How does an antibody grip a surface where acids, bases and greasy side chains sit side by side? A charge that suits one neighbor may repel the next, and burying a polar group costs it its water. That was the problem posed by this site on bacterial excinuclease ABC subunit C.

The target sequence: MFIVYILFSETIDMYYVGHTANIKDRLVRHNQGRSKSTKRGIPWRLMYSESFKTKPEAYQREMQIKKKKSRKYIENLINSSE

The starting antibody Fv: VH: EVKLHQSGAELVNPGASVKISCKAPGYNFKRSKIEWVKQRPGHGLEWIGEIQAGEGKTNYNEKFKDKATFTADTSSNTAYMQLSSLTSDDSAVYYCAKNQFDYWGQGTTVTVSS VL: DIELTQSPSSMYASLGERVTITCKASQDIKNNLNWFQQKPGKSPKTLIYHAAILFDGVPSRFSGSGSGQDYSLIISSLEFEDMGIYYCLQYRKNSATFGGGTKLELK

Structure prediction before any mutation:
Amino acid sequence: MFIVYILFSETIDMYYVGHTANIKDRLVRHNQGRSKSTKRGIPWRLMYSESFKTKPEAYQREMQIKKKKSRKYIENLINSSE
Amino acid sequence: EVKLHQSGAELVNPGASVKISCKAPGYNFKRSKIEWVKQRPGHGLEWIGEIQAGEGKTNYNEKFKDKATFTADTSSNTAYMQLSSLTSDDSAVYYCAKNQFDYWGQGTTVTVSS
Amino acid sequence: DIELTQSPSSMYASLGERVTITCKASQDIKNNLNWFQQKPGKSPKTLIYHAAILFDGVPSRFSGSGSGQDYSLIISSLEFEDMGIYYCLQYRKNSATFGGGTKLELK
Repeated sequence: MFIVYILFSETIDMYYVGHTANIKDRLVRHNQGRSKSTKRGIPWRLMYSESFKTKPEAYQREMQIKKKKSRKYIENLINSSE
Repeated sequence: EVKLHQSGAELVNPGASVKISCKAPGYNFKRSKIEWVKQRPGHGLEWIGEIQAGEGKTNYNEKFKDKATFTADTSSNTAYMQLSSLTSDDSAVYYCAKNQFDYWGQGTTVTVSS
Repeated sequence: DIELTQSPSSMYASLGERVTITCKASQDIKNNLNWFQQKPGKSPKTLIYHAAILFDGVPSRFSGSGSGQDYSLIISSLEFEDMGIYYCLQYRKNSATFGGGTKLELK
């Protein structure tokens, strides 16, 4: 099972999109500063998750979200969660 | 550490209005949502609604749309809820909360005299 | 509107016991479920958000599980300070609903 997730940082007022097989472990690693791309935004809060059976499906969904390049699209996902 | 501070207890007559304040100091108030919650003795928690502090956009629980009115003042980092046409059913503790209920105020007791 | 059915409404448990409280949604809420603890005379305190993410500063004996319509709060080994009332909440589409609460008392 693979999870596409969206994090939010109040510190830098930004969203981060990724995928993982273990969301609890991944969130801990982000908030411990173990990822260069998210270090400056600590602490991060999980705002959205979507589950997939395969890694390629999760990766494709992550890229679909990133391709929108739209904060409003991300916020609609979070609020609609369908 | 973020702390929400609410105005003090209110004793009011039936038919009156009351305005409860919720000061939410800290970073980025303008981008925050402030949630309002009612708790009657012996009853659980009820969501009243929310306000986006900077934009002023509100969402009300249908049950409370004719009872509660939300405003926010970004210069003082304070959100407000006004309750109108008070009845004994409005006697409750009212809470504000921030960041999808991550942080809560201390509560404001409203007592509508019989 | 989404309804949350929380069970049990009250329970007694012994120190060290594993406690499970459940919350059932009337429709798929896609892990948009929070758990709170409220002690007498105090504000609610966030325990868990997004079904299973432990809030900062909350003891590790608390955990959340579930998906879709069915969610649980678990206390792995009950401590005296865990007495109080527990609530679930869903938040979706700019609307929120609380469960009816579960009063947890020492046996």

Every structure and every verdict on binding here came from computation, with nothing measured in a laboratory. Numbering runs sequentially along each chain, without an antibody numbering scheme.

At the start, heavy-chain R31 and D102 formed salt bridges with target D13 and R45, respectively. Light-chain Y49, H50 and I53 gathered around target L46, while light-chain R92 and K93 met the target's C-terminal end. Each candidate was compared with the parent sequence, meaning the best design up to that point.

## Candidate 1

Light-chain N32L/A52K ranked far worse. The original residues, in CDR-L1 and CDR-L2, had only grazed target S81 and K24, respectively. A lysine near target K24 might have been repelled, but the candidate could not be placed reliably, so that remained a guess.

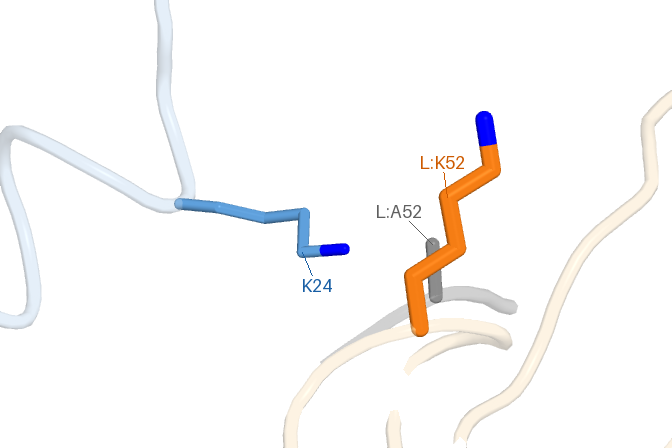
Light-chain A52K near target K24, with the old side chain gray, the new one orange and the target blue. The close-ups each come from a single predicted structure, whose polar contacts are dashed; the text goes by what most predictions agree on, which may be fewer bonds.

## Candidate 2

With light-chain A52G/R92E, predicted binding was weaker. R92, in CDR-L3, had hydrogen-bonded to the backbone of target S80 and S81 and rested against E82. Glutamate could not donate those bonds and would bring acid toward acid, though no trustworthy pose emerged to confirm this or to clear the glycine.

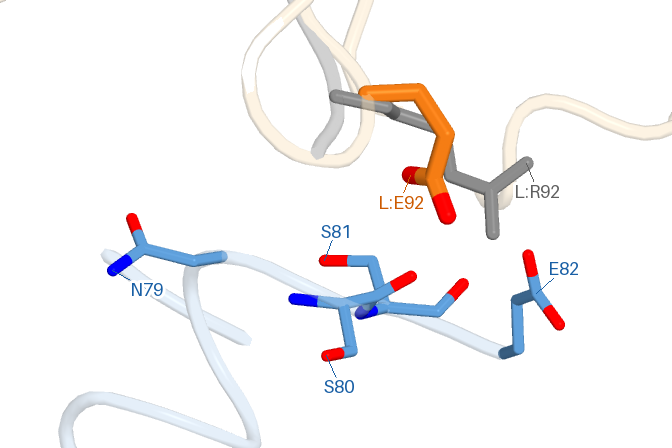
Light-chain R92E, laid onto the earlier design's pose, with target N79, S80, S81 and E82.

## Candidate 3

Heavy-chain S32R/Q100Y strengthened the modelled interaction. In CDR-H1, S32 had held no lasting contact, whereas arginine lay against target F8 and formed salt bridges with E10 and D13, despite the nearby positive charge of R71. In CDR-H3, Q100 had hydrogen-bonded to target R45; tyrosine instead packed against M47 and hydrogen-bonded to N79.

Both larger side chains plausibly helped by combining packing with a polar contact. This became the parent sequence.

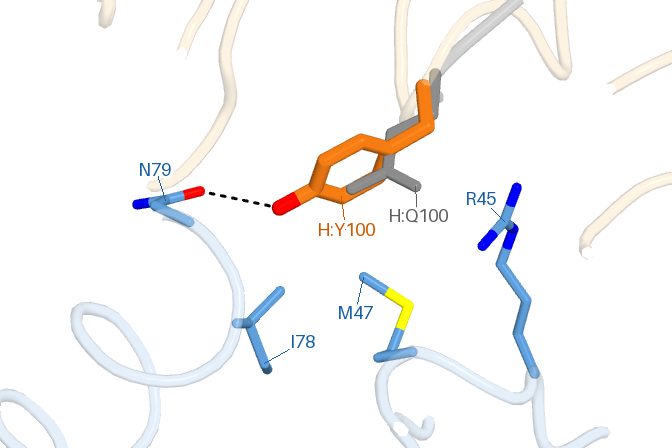
Heavy-chain Q100Y with target R45, M47, I78 and N79.

## Candidate 4

Light-chain I53L/D56T, both in CDR-L2, ranked better and was carried forward. I53 had packed against target L46, and leucine, branching farther from its backbone, reached K24 and L27 as well. Threonine settled against target P43, where aspartate had found no steady partner. Both changes seemed suited to nonpolar surface.

The pose also shifted, and heavy-chain R32 lost its salt bridge to target D13 while gaining a hydrogen bond to Y15.

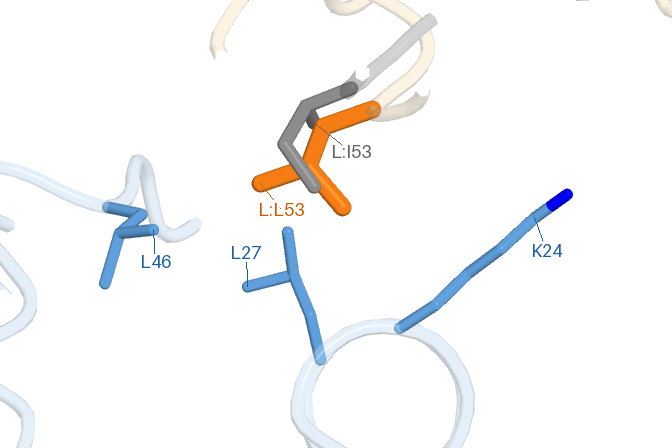
Light-chain I53L with target K24, L27 and L46.

## Candidate 5

Heavy-chain R31H/Y103K was expected to be a much weaker binder. Yet histidine kept the contacts R31 had made with target E75 and N79, and added a hydrogen bond to E75. Position 103 only brushed target E10, before and after. Heavy-chain Y100 did slip off target I78, and light-chain K93 off E82, but the local contacts left so large a drop unexplained.

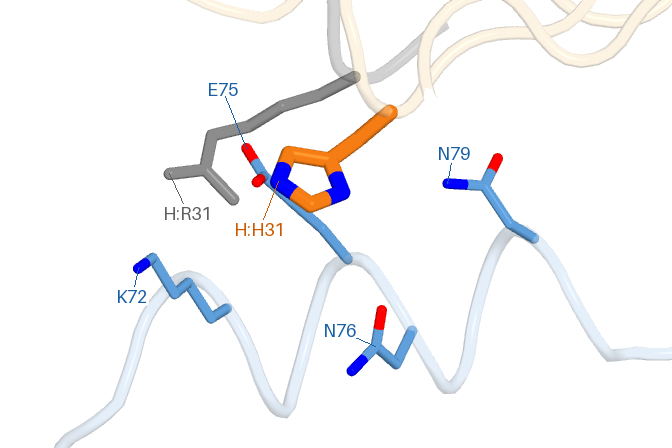
Heavy-chain R31H with target K72, E75, N76 and N79.

## Candidate 6

For light-chain Y49N/K93S, the modelled interaction got much weaker. Y49, a framework residue, had covered target R45 and L46 and hydrogen-bonded to the L46 backbone; asparagine retained only the R45 contact. In CDR-L3, serine gave up the packing of K93 against target E82, and the pose moved. Both replacements were probably too short to do the old jobs.

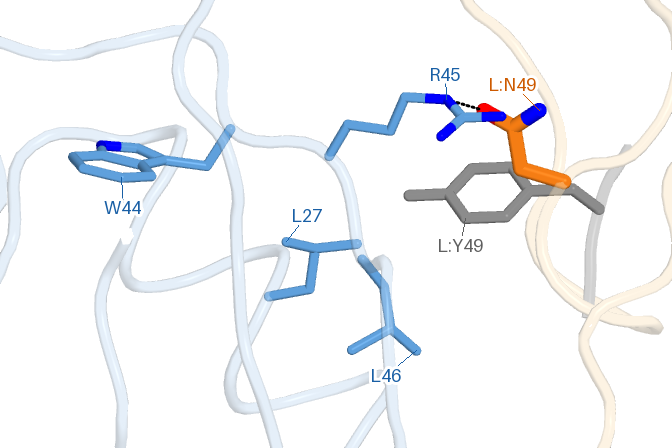
Light-chain Y49N with target L27, W44, R45 and L46.

## Candidate 7

Heavy-chain R31S/N99K ranked far below the parent sequence. R31 had leaned on target E75, close to the like charge of R71, while N99 in CDR-H3 had lightly touched R45 and M47. Lysine might have been unwelcome beside target R45, but without a dependable pose neither mutation could be singled out.

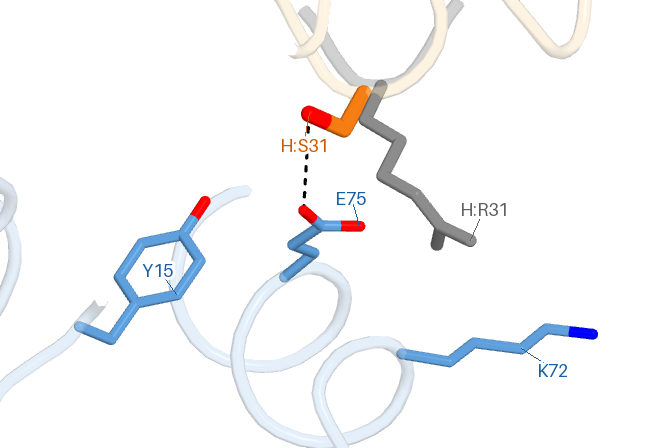
Heavy-chain R31S with target Y15, K72 and E75.

## Candidate 8

Heavy-chain N99Q/D102N was predicted to destabilize the complex severely, modest though both CDR-H3 changes looked. Position 99 remained marginal to the interface. At 102, however, replacing a carboxylate with an amide reduced the salt bridge with target R45 to a glancing touch. The lost charge seemed the likelier cause, although light-chain K93 also left target E82.

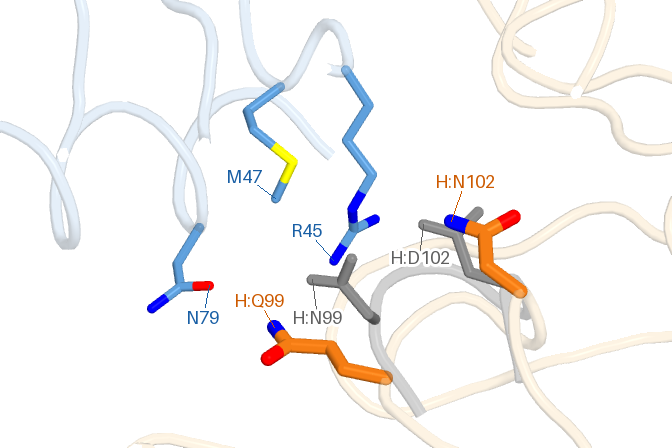
Heavy-chain N99Q/D102N with target R45, M47 and N79.

## Candidate 9

Predicted binding was far weaker with light-chain Y49F/R92Y. Phenylalanine lacked the hydroxyl that had presumably linked Y49 to the backbone of target L46, and tyrosine removed a positive charge beside target E82. Either could have mattered, and the model offered no convincing arrangement to decide between them.

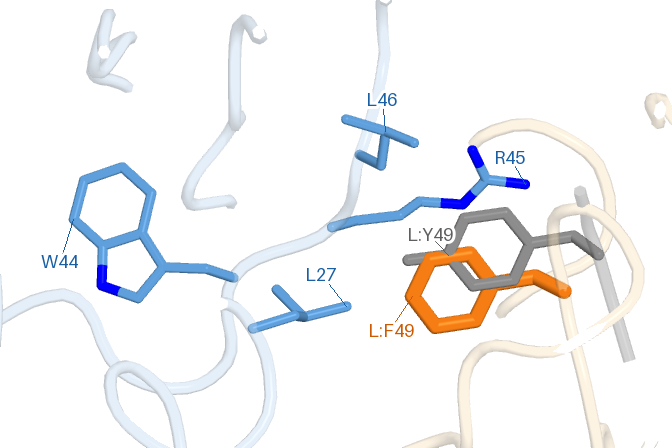
Light-chain Y49F with target L27, W44, R45 and L46.

## Candidate 10

Heavy-chain Y27K with light-chain A52E was expected to be a stronger binder, and became the parent sequence. Here the contacts told only part of the story. Y27, in CDR-H1, had packed against target D13 and hydrogen-bonded to the E10 and D13 backbone, while lysine merely skimmed D13. Glutamate packed against target K24, which alanine had hardly reached.

Each new charge lay near an opposite one, so electrostatics may have helped, though neither made a salt bridge.

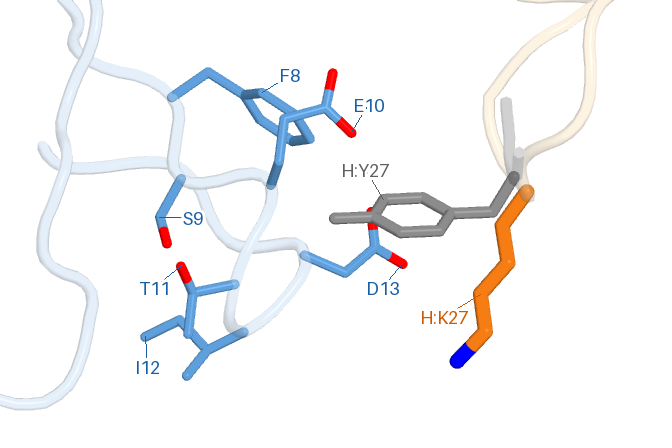
Heavy-chain Y27K with target F8, S9, E10, T11, I12 and D13.

## Candidate 11

Heavy-chain R32T with light-chain L53I made the modelled interaction much weaker. R32 had hydrogen-bonded to target Y15 and formed a salt bridge with E75; threonine kept no stable contact. Isoleucine still touched target L27 and L46 but lost K24. Reach seemed to matter at both positions, though their shares could not be separated.

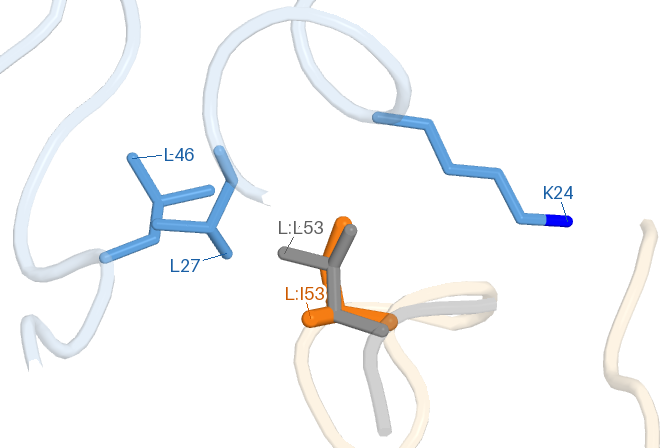
Light-chain L53I with target K24, L27 and L46.

## Candidate 12

Light-chain F55G/K93R ranked worse. Arginine kept the packing against target E82 and even added a salt bridge. Glycine lost only the faint contact of F55 with target R45, so the interface did not explain the result. Perhaps the ring had helped support CDR-L2.

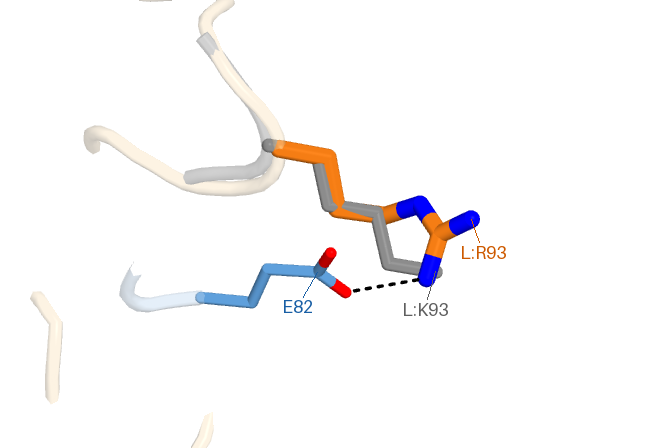
Light-chain K93R with target E82.

## Candidate 13

Heavy-chain N28T/R31S was predicted to stabilize the complex, and was carried forward. N28 had hydrogen-bonded to target D13 and R71. Threonine, offering both a methyl and a hydroxyl, packed against F8, E10 and D13 and hydrogen-bonded to E10. Serine surrendered the contacts of R31 with target E75 and N79 but hydrogen-bonded to R71. Nearby, heavy-chain K27 gained packing against target I12, and R32 against F8.

R31S had also appeared in candidate 7, so that setback probably reflected N99K or the different background.

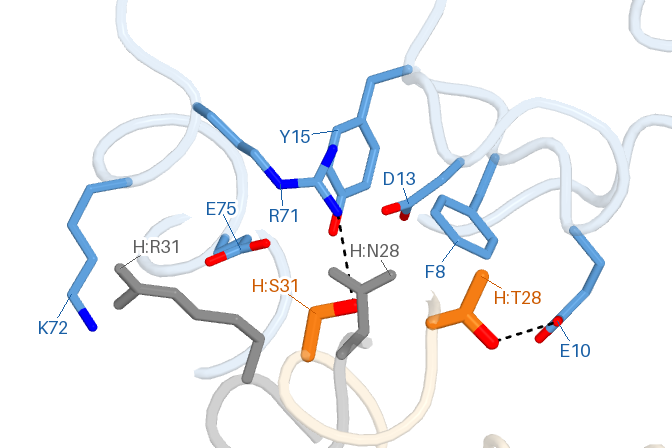
Heavy-chain N28T/R31S with target F8, E10, D13, Y15, R71, K72 and E75.

## Candidate 14

With light-chain Y49D/F55W, predicted binding became much weaker. Aspartate formed a salt bridge with target R45, and tryptophan spread across P43, W44 and R45. But the packing and backbone hydrogen bond between Y49 and target L46 disappeared, along with several heavy-chain contacts. The new interactions apparently could not make up for those losses.

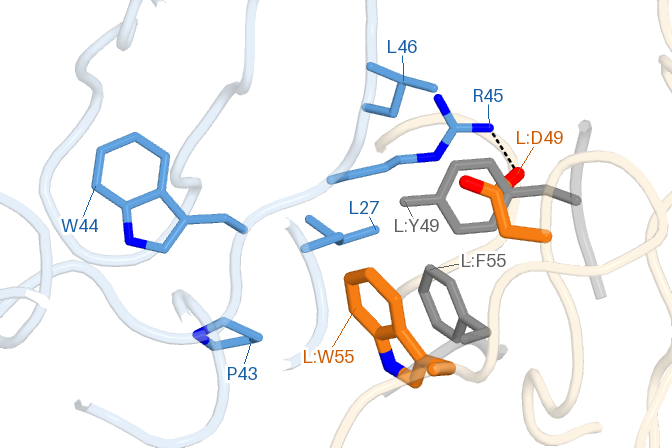
Light-chain Y49D/F55W with target L27, P43, W44, R45 and L46.

## Candidate 15

Heavy-chain T28K with light-chain H50Y ranked far worse. In CDR-L2, tyrosine kept the contact with target L46 and added packing and a backbone hydrogen bond at M47. Lysine, however, touched only target D13, abandoning F8 and E10. That suggested a compact fit mattered more at 28 than positive charge, though the tyrosine may also have carried a cost.

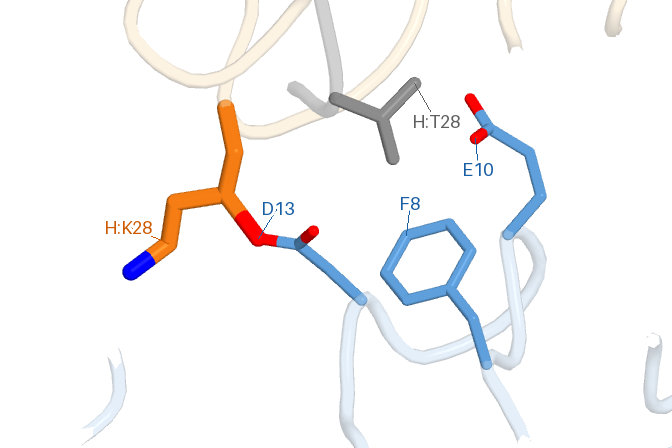
Heavy-chain T28K with target F8, E10 and D13.

## Candidate 16

Heavy-chain D102W with light-chain T56Y was predicted to destabilize the complex greatly. Tryptophan still lay against target R45 but could not form the salt bridge. Tyrosine extended from target P43 to N31 and I42, while CDR-H1 lost contacts with target I12, D13 and R71. As in candidate 8, losing the acid at 102 was a plausible cause.

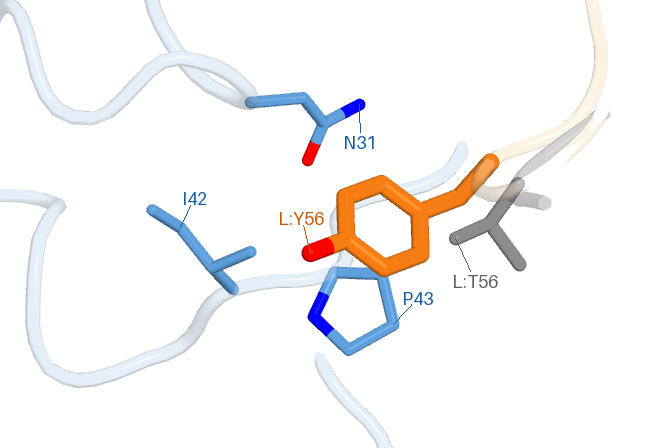
Light-chain T56Y with target N31, I42 and P43.

## What this target wanted

The best design overall was candidate 13, which ranked far better than the start and had a confidently predicted interface. It carried heavy-chain Y27K/N28T/R31S/S32R/Q100Y and light-chain A52E/I53L/D56T.

Its sequence: VH: EVKLHQSGAELVNPGASVKISCKAPGKTFKSRKIEWVKQRPGHGLEWIGEIQAGEGKTNYNEKFKDKATFTADTSSNTAYMQLSSLTSDDSAVYYCAKNYFDYWGQGTTVTVSS VL: DIELTQSPSSMYASLGERVTITCKASQDIKNNLNWFQQKPGKSPKTLIYHAELLFTGVPSRFSGSGSGQDYSLIISSLEFEDMGIYYCLQYRKNSATFGGGTKLELK

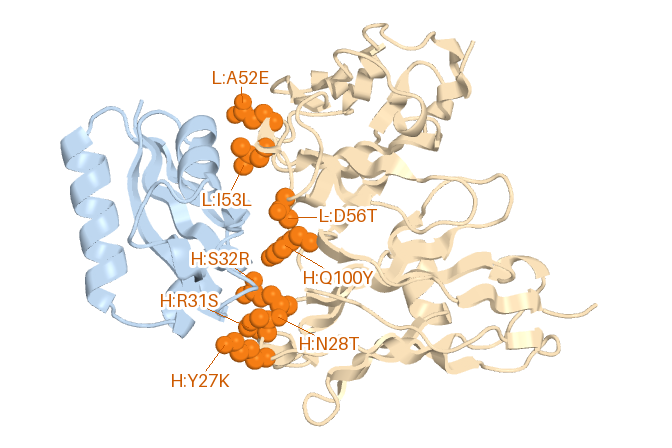
The whole final complex, with the target pale blue, the binder pale orange and side chains that differ from the start as orange spheres.

Because mutations came in pairs, each positional preference remained an inference. On the heavy chain, the predictions favored an acid at 102 facing target R45, and a tyrosine at 100 spanning M47 and N79. In CDR-H1, they favored compact hydroxyl side chains at 28 and 31, for target E10 and R71 respectively, with a long arginine at 32 reaching F8 and Y15.

On the light chain, they favored tyrosine at 49 and leucine at 53 around target L46, threonine at 56 against P43, and basic residues at 92 and 93 beside E82. Glutamate at 52, near target K24, was a more tentative preference.

The predictions argued against neutralizing heavy-chain D102, shortening heavy-chain R32, or replacing light-chain Y49, even with phenylalanine. They also cautioned against trading these contacts for extra bulk or a new salt bridge, since several candidates gained a contact and still ranked worse.